# Fitting a minibinder to a LuxR-family regulator

An exposed strand edge poses a chemical problem for a binder: its backbone offers hydrogen bonds with strict geometry, while the surrounding side chains mix hydrocarbon with charge. The target here, a LuxR-family transcriptional regulator from the Terrabacteria group, presented such an edge between helices.

Target sequence: MVLMDLRLGPGLSGVETTRRLLTLRPVPRVLVVTNHDTDADILAAIEAGASGYLLKDTPPTELIAAVHAAAAGESALSPMVATRLMSRMRAPADAVLTAREIDVLVEVAAGHSNREIAKRLLLSEMTVKSHLVHIFSKLGVRSRTAAVDRARRDGLIG

Starting minibinder, 74 residues: SREEAEEVIDKIVSVVAKLFRGDKTVIEVYNEGDTLVVVFRTGDDPIIFIAPEDDKELKRILKEVIKQLKKEAQ

Predicted complex (target, then binder):
């Protein structure tokens, strides 16, 4: 059994490490334990073949129970993680951000100006502004700060 | 860089592969760059923990988990 933190340090991907570990024979069971809780990271870990996903704020007694369950071949998803996965699957199609809109929103969350975002994404400033209008409409917000807060609560960005 | 990250991941995977081949060691600790690898063995199957070395909350949780598992092994 491997307990894996998805944040292993600068440039180190716990998801990629999990994927490579699951190529071993005999195949280890991987239980993810992290405070990195975006829906994309959770889905990537499950798609890589993780046996479970828990947050670091899980009580130690519950963590030990999850370790025993995963060792016995059971799935170990915390109720919070399971709820977030189900919420993601039920999101309305008209509220779904495009891949490009996610790219723009990630840059906004990093504190970049529209000019910087345009340069980084090889877009015009006008195109960046257009994406932001659509992002604000889809998220039901009116500001960059609110967009970042809403997207983090919804698990669309980290 | 990406090449440096892949090299660290390869080393971690290699350590894990070696440890799954059977060992009598109860607890072992390895450092691979900024990544901590802790092995805990109470039976045939090891429990291997992989986390950032600088994660104080995770180290605290790990100590408590090891303490409780040692009690169960007595």
């Amino acid at each position: 059994m491997v307990l894996m933190d998805l944040r292993l340090g600068p440039g180190l991907s716990g998801v990629e490490t999990t994927r490579r570990l699951l190529t071993l024979r005999p195949v280890p069971r991987v239980l993810v334990v992290t405070n990195h809780d975006t829906d994309a990271d959770i889905l990537a870990a499950i798609e890589a073949g993780a046996s479970g996903y828990l947050l670091k704020d899980t009580p130690p007694t519950e963590l030990i129970a999850a370790v025993h369950a995963a060792a016995a071949g059971e799935s170990a998803l915390s109720p919070m993680v399971a709820t977030r996965l189900m919420s993601r699957m039920r999101a309305p199609a008209d509220a779904v951000l495009t891949a490009r809109e996610i790219d723009v929103l990630v840059e906004v969350a990093a504190g970049h100006s529209n000019r910087e975002i345009a340069k980084r994404l090889l877009l015009s400033e006008m195109t960046v502004k257009s994406h932001l209008v659509h992002i604000f409409s889809k998220l039901g917000v009116r500001s960059r700060t609110a967009a970042v807060d809403r997207a983090r609560r919804d698990g669309l960005i980290g | 860089s990406r090449e440096e990250a892949e090299e660290v991941i390869d080393k971690i995977v290699s350590v894990v592969a070696k440890l799954f081949r059977g060992d009598k060691t109860v607890i072992e600790v390895y450092n691979e760059g900024d990544t901590l690898v802790v092995v805990f063995r109470t039976g045939d199957d090891p429990i291997i923990f992989i986390a950032p070395e600088d994660d104080k909350e995770l180290k605290r949780i790990l100590k408590e988990v090891i303490k409780q598992l040692k009690k169960e092994a007595q």

The binder's third strand paired with that edge, flanked by its two helices. Nothing was measured experimentally; all structures and binding effects were computed predictions. Each mutant was built from the best design so far, called the template, and compared with it. All substitutions were in the binder.

## The flanking helices

The first mutant changed valine 13 to isoleucine and glutamate 72 to arginine. Val13 had rested against target Arg20, Leu21 and Leu24, and Glu72 had hydrogen-bonded to target His68. This variant was predicted to show weaker binding than the template. It could not be placed reliably on the target, leaving the cause unclear.

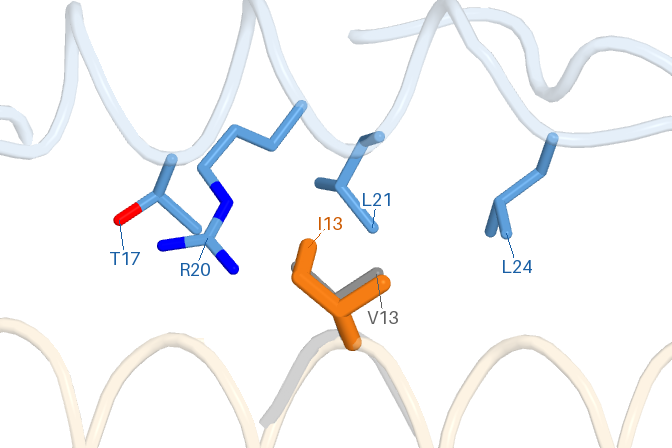
Valine 13 to isoleucine near target Arg20, Leu21 and Leu24, with the old side chain gray, the new one orange and target residues blue. Dashes in these pictures mark polar contacts in a single prediction; the text follows the consensus of the predictions, so the two can differ.

Next came phenylalanine 20 to glutamine and alanine 73 to methionine. Phe20 had leaned on target Pro28, while Ala73 had no lasting contact. The pair was expected to improve binding and became the template. Gln20 still touched Pro28 and added a hydrogen bond to the backbone of target Pro26, which a phenyl ring cannot supply. That may have helped, although Met73, also without a lasting contact, was not tested separately.

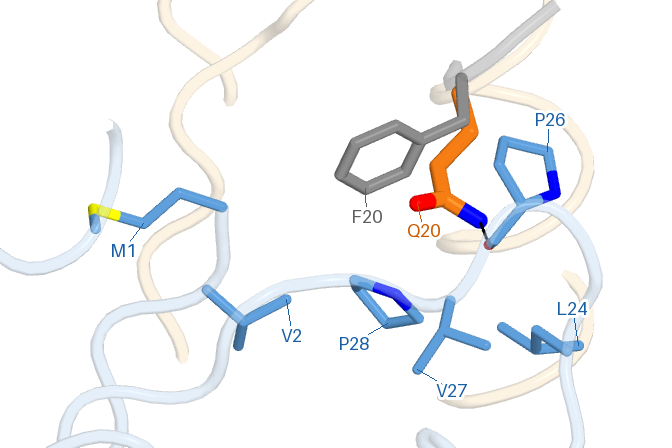
Phenylalanine 20 to glutamine near target Pro26, Val27 and Pro28.

## The strand's end and the second helix

One mutant combined proline 52 to phenylalanine, glutamate 57 to arginine, isoleucine 61 to valine and glutamate 72 to arginine. Pro52 had touched target Asp5 and Leu8, Glu57 and Ile61 target Lys56, and Glu72 target His68. The modelled complex appeared far less stable than the template's. No dependable arrangement emerged; crowding by the ring, or positive charge near Lys56, may have contributed.

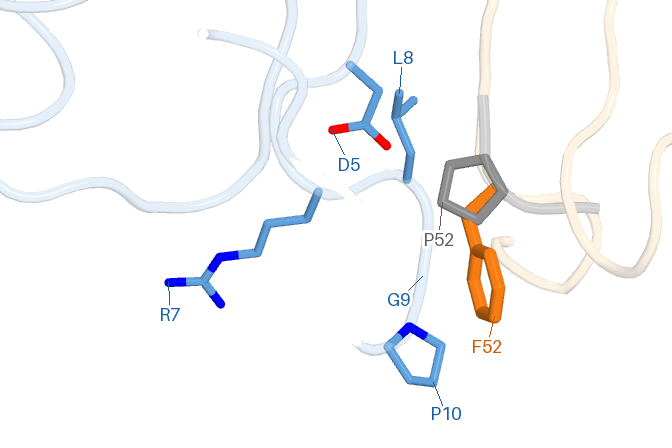
Proline 52 to phenylalanine near target Asp5, Arg7 and Leu8.

Glutamate 57 to leucine and leucine 69 to methionine replaced residues that lay against target Lys56 and grazed target His68, respectively. With these on the binder, predicted binding was down against the template. The mutant's placement was too uncertain for contacts to explain why.

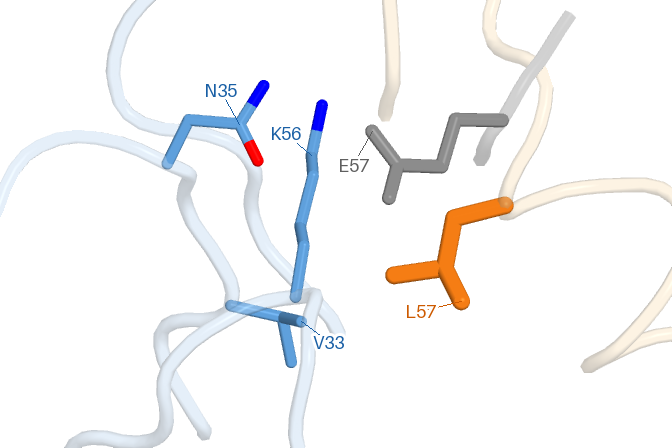
Glutamate 57 to leucine near target Val33, Asn35 and Lys56.

Threonine 35 to serine accompanied proline 52 to leucine. Thr35 had brushed target Leu8 and Leu12, and Pro52 had sat against target Asp5 and Leu8. With both in place, predicted binding fell sharply, and no convincing complex formed in the model. Proline restricts the backbone, so its removal may have loosened the strand's end.

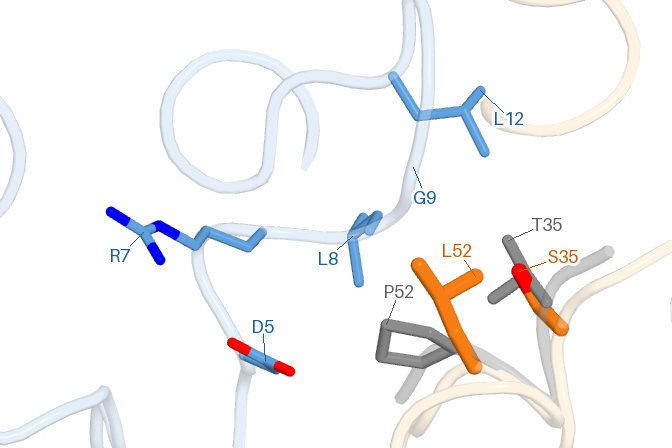
Proline 52 to leucine and threonine 35 to serine near target Asp5, Leu8 and Leu12.

Another mutant changed aspartate 34 to glycine, threonine 35 to valine, phenylalanine 49 to alanine and leucine 58 to methionine. Asp34 had no regular partner, Thr35 had skimmed target Leu8 and Leu12, Phe49 had covered target Leu3, and Leu58 had met target Asp5 and Lys56. This variant was predicted to show stronger binding, and it became the template.

Val35 now pressed on target Leu8, and Met58 additionally reached target Val33. Ala49 only grazed target Leu3, but binder Ile47 gained contact there; Gly34 remained unengaged. Trading a hydroxyl for a methyl beside a leucine, and supplying a longer, flexible methionine, plausibly improved the nonpolar fit, though no substitution could be credited alone.

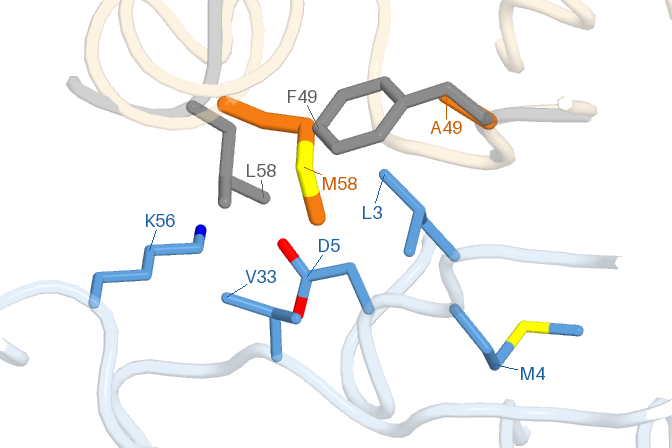
Leucine 58 to methionine and phenylalanine 49 to alanine near target Leu3, Asp5, Val33 and Lys56.

Isoleucine 9 to threonine came with aspartate 55 to tyrosine, glutamate 64 to arginine and leucine 69 to phenylalanine. Ile9 had touched target Thr17 and Arg20, and Asp55 had formed a salt bridge with target Lys56 despite the like charge of target Asp5 nearby. Glu64 and Leu69 had brushed target Ile64 and His68, respectively. The set was expected to weaken binding.

Thr9 kept both partners, Arg64 met target Pro60, and Phe69 met target Val67 and His68. However, Tyr55 held no steady contact, and binder Glu57 lost a hydrogen bond to target Asn35. The polar losses may have outweighed the added packing.

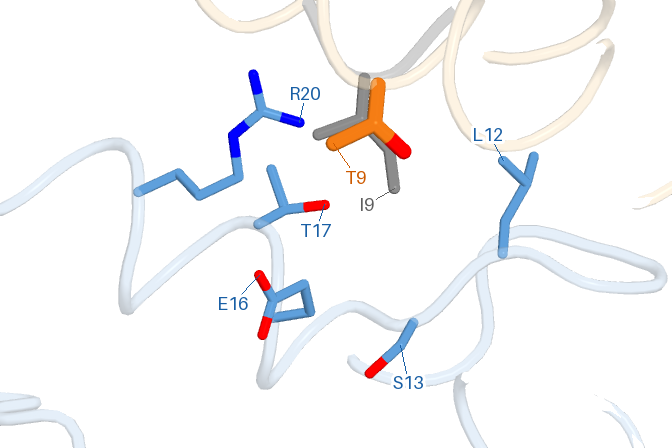
Isoleucine 9 to threonine near target Glu16, Thr17 and Arg20.

## The paired strands and their surroundings

Valine 39 to serine was paired with isoleucine 47 to valine. Val39 had no persistent target contact, whereas Ile47 had lain against target Met1 and Leu3. The modelled complex appeared more stable, and both substitutions entered the template. Val47 kept the same partners, Ser39 gained none, and binder Gln20 lost its packing against target Pro28, so the contacts did not explain the gain.

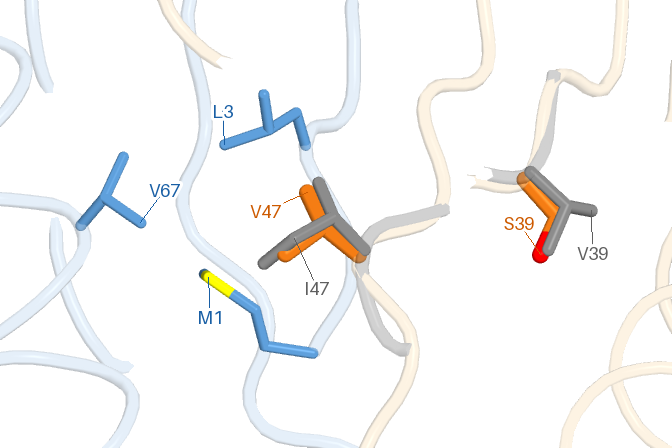
Isoleucine 47 to valine and valine 39 to serine, with target Met1, Leu3 and Val67.

Alanine 51 to tryptophan and glutamate 57 to asparagine followed. Ala51 had lightly touched target Asp5 and Leu8; Glu57 had hydrogen-bonded to target Asn35 and lain along target Lys56. For this binder, computed binding was down. Trp51 added no real contact, Asn57 disengaged, and binder Ile50 and Met58 lost target Leu8 and Asp5, respectively. The bulky indole may have disturbed its neighbours.

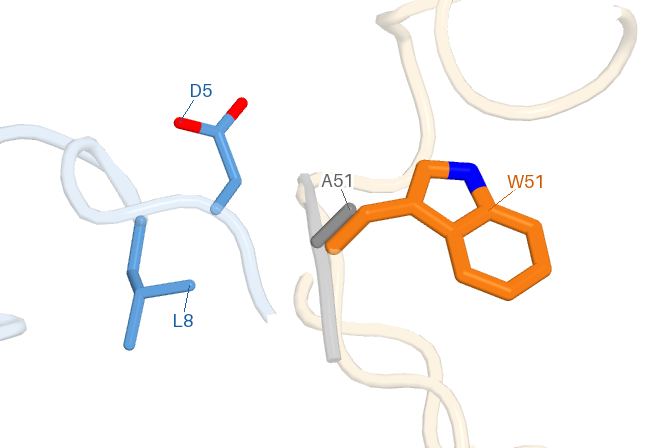
Alanine 51 to tryptophan near target Asp5 and Leu8.

The next mutant changed valine 35 to isoleucine, isoleucine 48 to tryptophan, alanine 49 to leucine and proline 52 to glutamine. Val35 had touched target Leu8, and Pro52 target Asp5 and Leu8. Ile48 had made backbone hydrogen bonds with target Met1 and Leu3, the latter also grazed by Ala49. With these in place, predicted binding fell steeply.

Trp48 kept the backbone bonds and met target Val2, Ile35 added target Leu12, and Leu49 gained nothing. Gln52 lost target Asp5. Losing proline's rigidity was again a possible cause, but the mostly expanded contacts did not explain so large a drop.

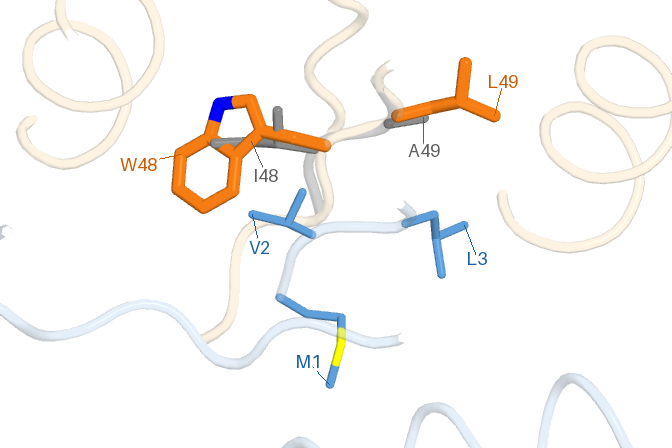
Isoleucine 48 to tryptophan and alanine 49 to leucine near target Met1, Val2 and Leu3.

Alanine 17 to asparagine was combined with glutamate 57 to serine. Ala17 had touched target Leu24, and Glu57 target Asn35 and Lys56. This variant was predicted to show binding on par with the template, which was retained. Asn17 kept Leu24, while Ser57 merely brushed Lys56. Binder Gln20 regained target Pro28, and binder Arg21 hydrogen-bonded to the backbone of target Arg25. Either gains offset losses, or Glu57's contacts mattered little.

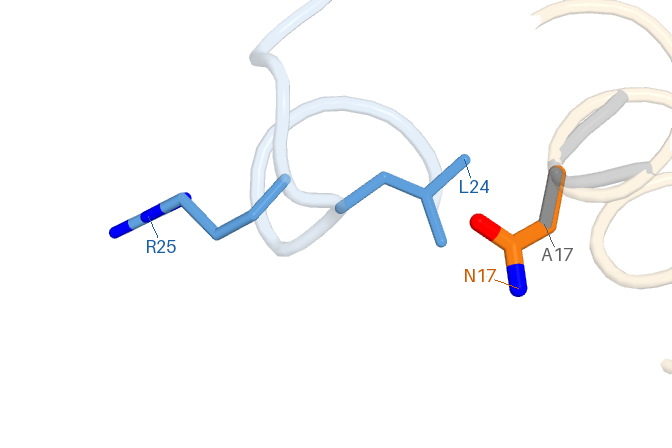
Alanine 17 to asparagine near target Leu24 and Arg25.

Valine 47 to methionine and aspartate 55 to tryptophan replaced, respectively, a contact with target Met1 and Leu3 and the salt-bridge partner of target Lys56. The pair was expected to weaken binding greatly. No trustworthy placement resulted, but tryptophan cannot form a salt bridge, and either larger side chain might have fitted poorly.

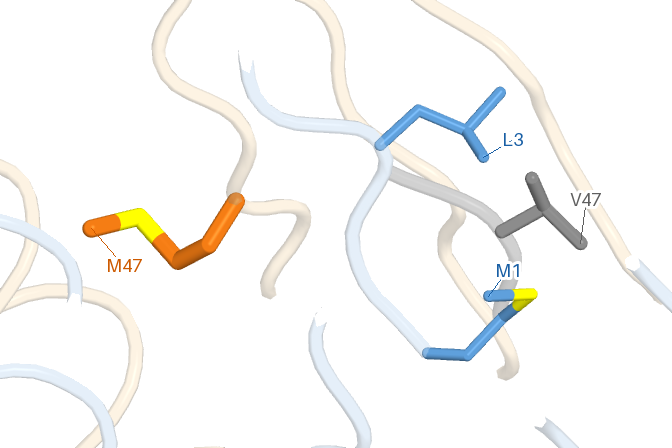
Valine 47 to methionine, overlaid on the template's pose, near target Met1 and Leu3.

## The helical faces

Alanine 5 to tyrosine, aspartate 10 to serine, alanine 17 to methionine and glutamate 72 to isoleucine were tried together. Ala5 had skimmed target Gly11 and Leu12, and Asp10 had salt-bridged target Arg20. Ala17 had touched target Leu24, and Glu72 had hydrogen-bonded to target His68. The modelled complex appeared less stable than the template's.

Tyr5 lay along target Pro10 through Leu12, bonding to the Pro10 backbone, and Met17 kept Leu24, although binder Val16 lost it. Ser10 offered Arg20 only a hydrogen bond, and Ile72 offered His68 only packing. Removing two carboxylates may have been costly, even though binder Glu6 took up a salt bridge with Arg20.

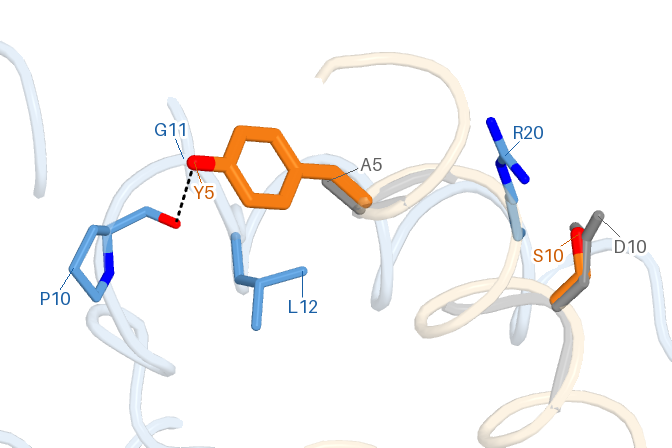
Alanine 5 to tyrosine and aspartate 10 to serine near target Pro10, Leu12 and Arg20.

Valine 29 to alanine accompanied glutamate 64 to isoleucine. Val29 had no regular target partner, and Glu64 rested on target Pro60 in this template. With these on the binder, predicted binding was up, and the mutant became the template. Binder Ile64 stayed on Pro60, Ala29 remained unengaged, and binder Val65 lost target Ile64. Hydrocarbon plausibly suited the proline ring better than a charged group, though the two substitutions were not separated.

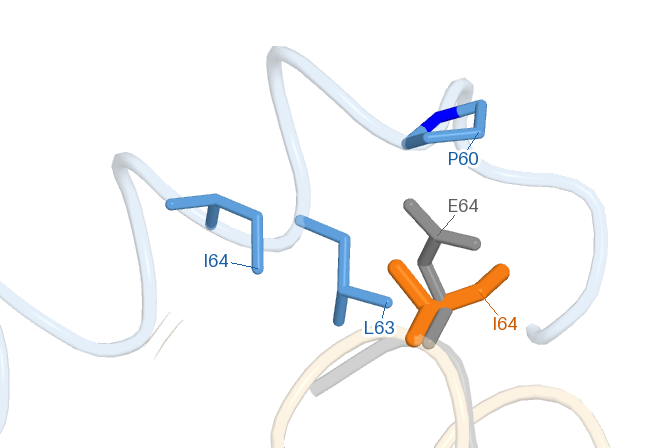
Glutamate 64 to isoleucine near target Pro60, Leu63 and Ile64.

## The nonpolar centre and its rim

Isoleucine 50 to tyrosine came with aspartate 55 to asparagine. Ile50 had nestled among target Val2, Met4 and Leu8 while its backbone paired with target Leu3 and Asp5; Asp55 had salt-bridged target Lys56. With both in place, predicted binding fell sharply. Tyr50 kept the pairing but lost Leu8, and Asn55 traded the salt bridge for a hydrogen bond to Asp5. Binder Asp45 and Arg60 also lost hydrogen bonds to the target backbone, suggesting a wider shift, perhaps to accommodate the ring.

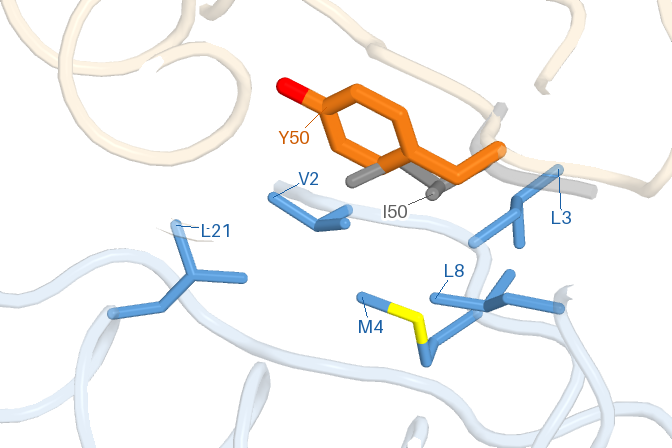
Isoleucine 50 to tyrosine near target Val2, Met4 and Leu8.

Another mutant changed valine 13 to glutamate, valine 47 to alanine, glutamine 68 to glutamate and glutamate 72 to asparagine. Val13 had touched target Leu21 and Leu24, and the others target Leu3, Ile64 and His68, respectively. This variant was predicted to show far weaker binding. Its position on the target was unresolved, though placing a charge against two leucines was a plausible liability.

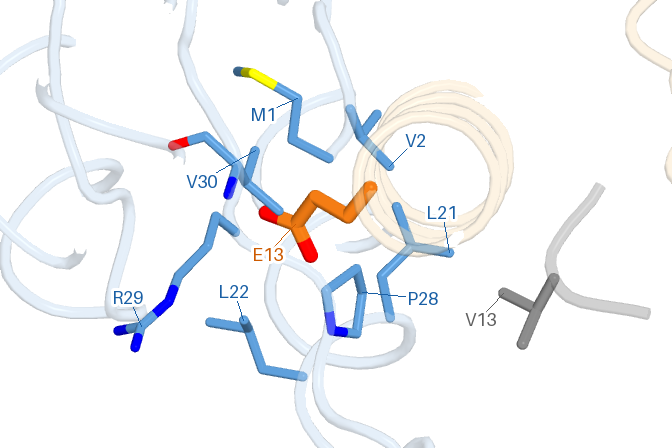
Valine 13 to glutamate, overlaid on the template's pose, with target Val2, Leu21 and Pro28.

Valine 8 to threonine and proline 46 to alanine altered residues that had touched target Leu12 and paired with the backbone of target Met1, respectively. They were expected to weaken binding. Both contacts survived, but binder Asp45 lost its hydrogen bond to Met1. A looser loop, or a hydroxyl against leucine, could have been responsible.

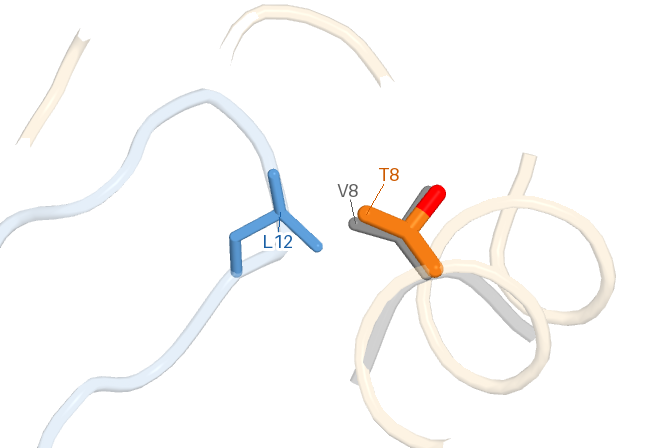
Valine 8 to threonine near target Leu12.

Valine 35 to alanine, glutamate 57 to methionine, isoleucine 61 to valine and glutamate 72 to serine were combined. Val35 had touched target Leu8, Glu57 target Lys56, Ile61 target Lys56 and Leu63, and Glu72 target His68. The modelled complex appeared far less stable. Met57 kept its contact and Val61 exchanged Lys56 for target Val33, but Ala35 scarcely reached Leu8 and Ser72 lost His68. Shortening several side chains probably loosened the fit.

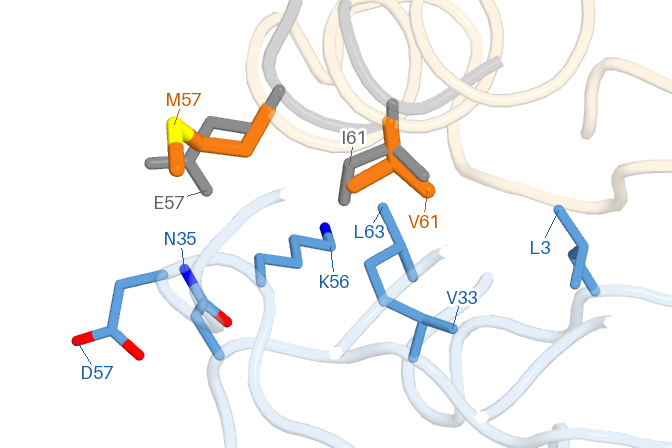
Isoleucine 61 to valine and glutamate 57 to methionine near target Val33, Lys56 and Leu63.

## The whole interface

The best design was the template completed by valine 29 to alanine and glutamate 64 to isoleucine. It also carried Gln20, Gly34, Val35, Ser39, Val47, Ala49, Met58 and Met73, and was predicted to bind far better than the start.

Final sequence: SREEAEEVIDKIVSVVAKLQRGDKTVIEAYNEGGVLVVSFRTGDDPVIAIAPEDDKEMKRILKIVIKQLKKEMQ

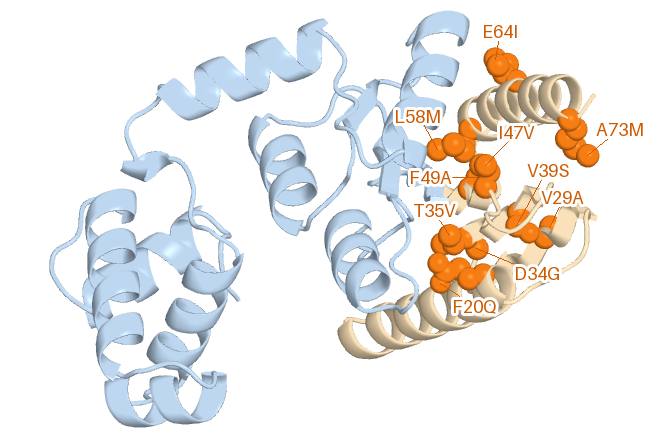
The final complex, with the target pale blue, the binder pale orange and side chains that differ from the start as orange spheres.

The predictions favored a binder whose residues 46, 48 and 50 paired with the backbone of target Met1, Leu3 and Asp5. Along that strand they favored compact nonpolar side chains: Val47, Ile48, Ala49, Ile50 and Pro52, supported by Val35 against target Leu8. On the flanks, they favored aliphatic binder residues at 8, 13 and 16 facing target Leu12, Leu21 and Leu24, and at 58, 61, 64 and 65 facing target Val33, Pro60, Leu63 and Val67. The favored polar links joined binder Asp10, Gln20, Asp55 and Glu72 to target Arg20, the Pro26 backbone, Lys56 and His68, respectively.

Because substitutions always came in groups, the cautions remained inferences. The predictions disfavored new aromatic bulk along the pairing strand, polar groups against the target's leucines at binder positions 8 and 13, and every mutant that replaced binder Pro52, Asp55 or Glu72, even when it gained contacts elsewhere.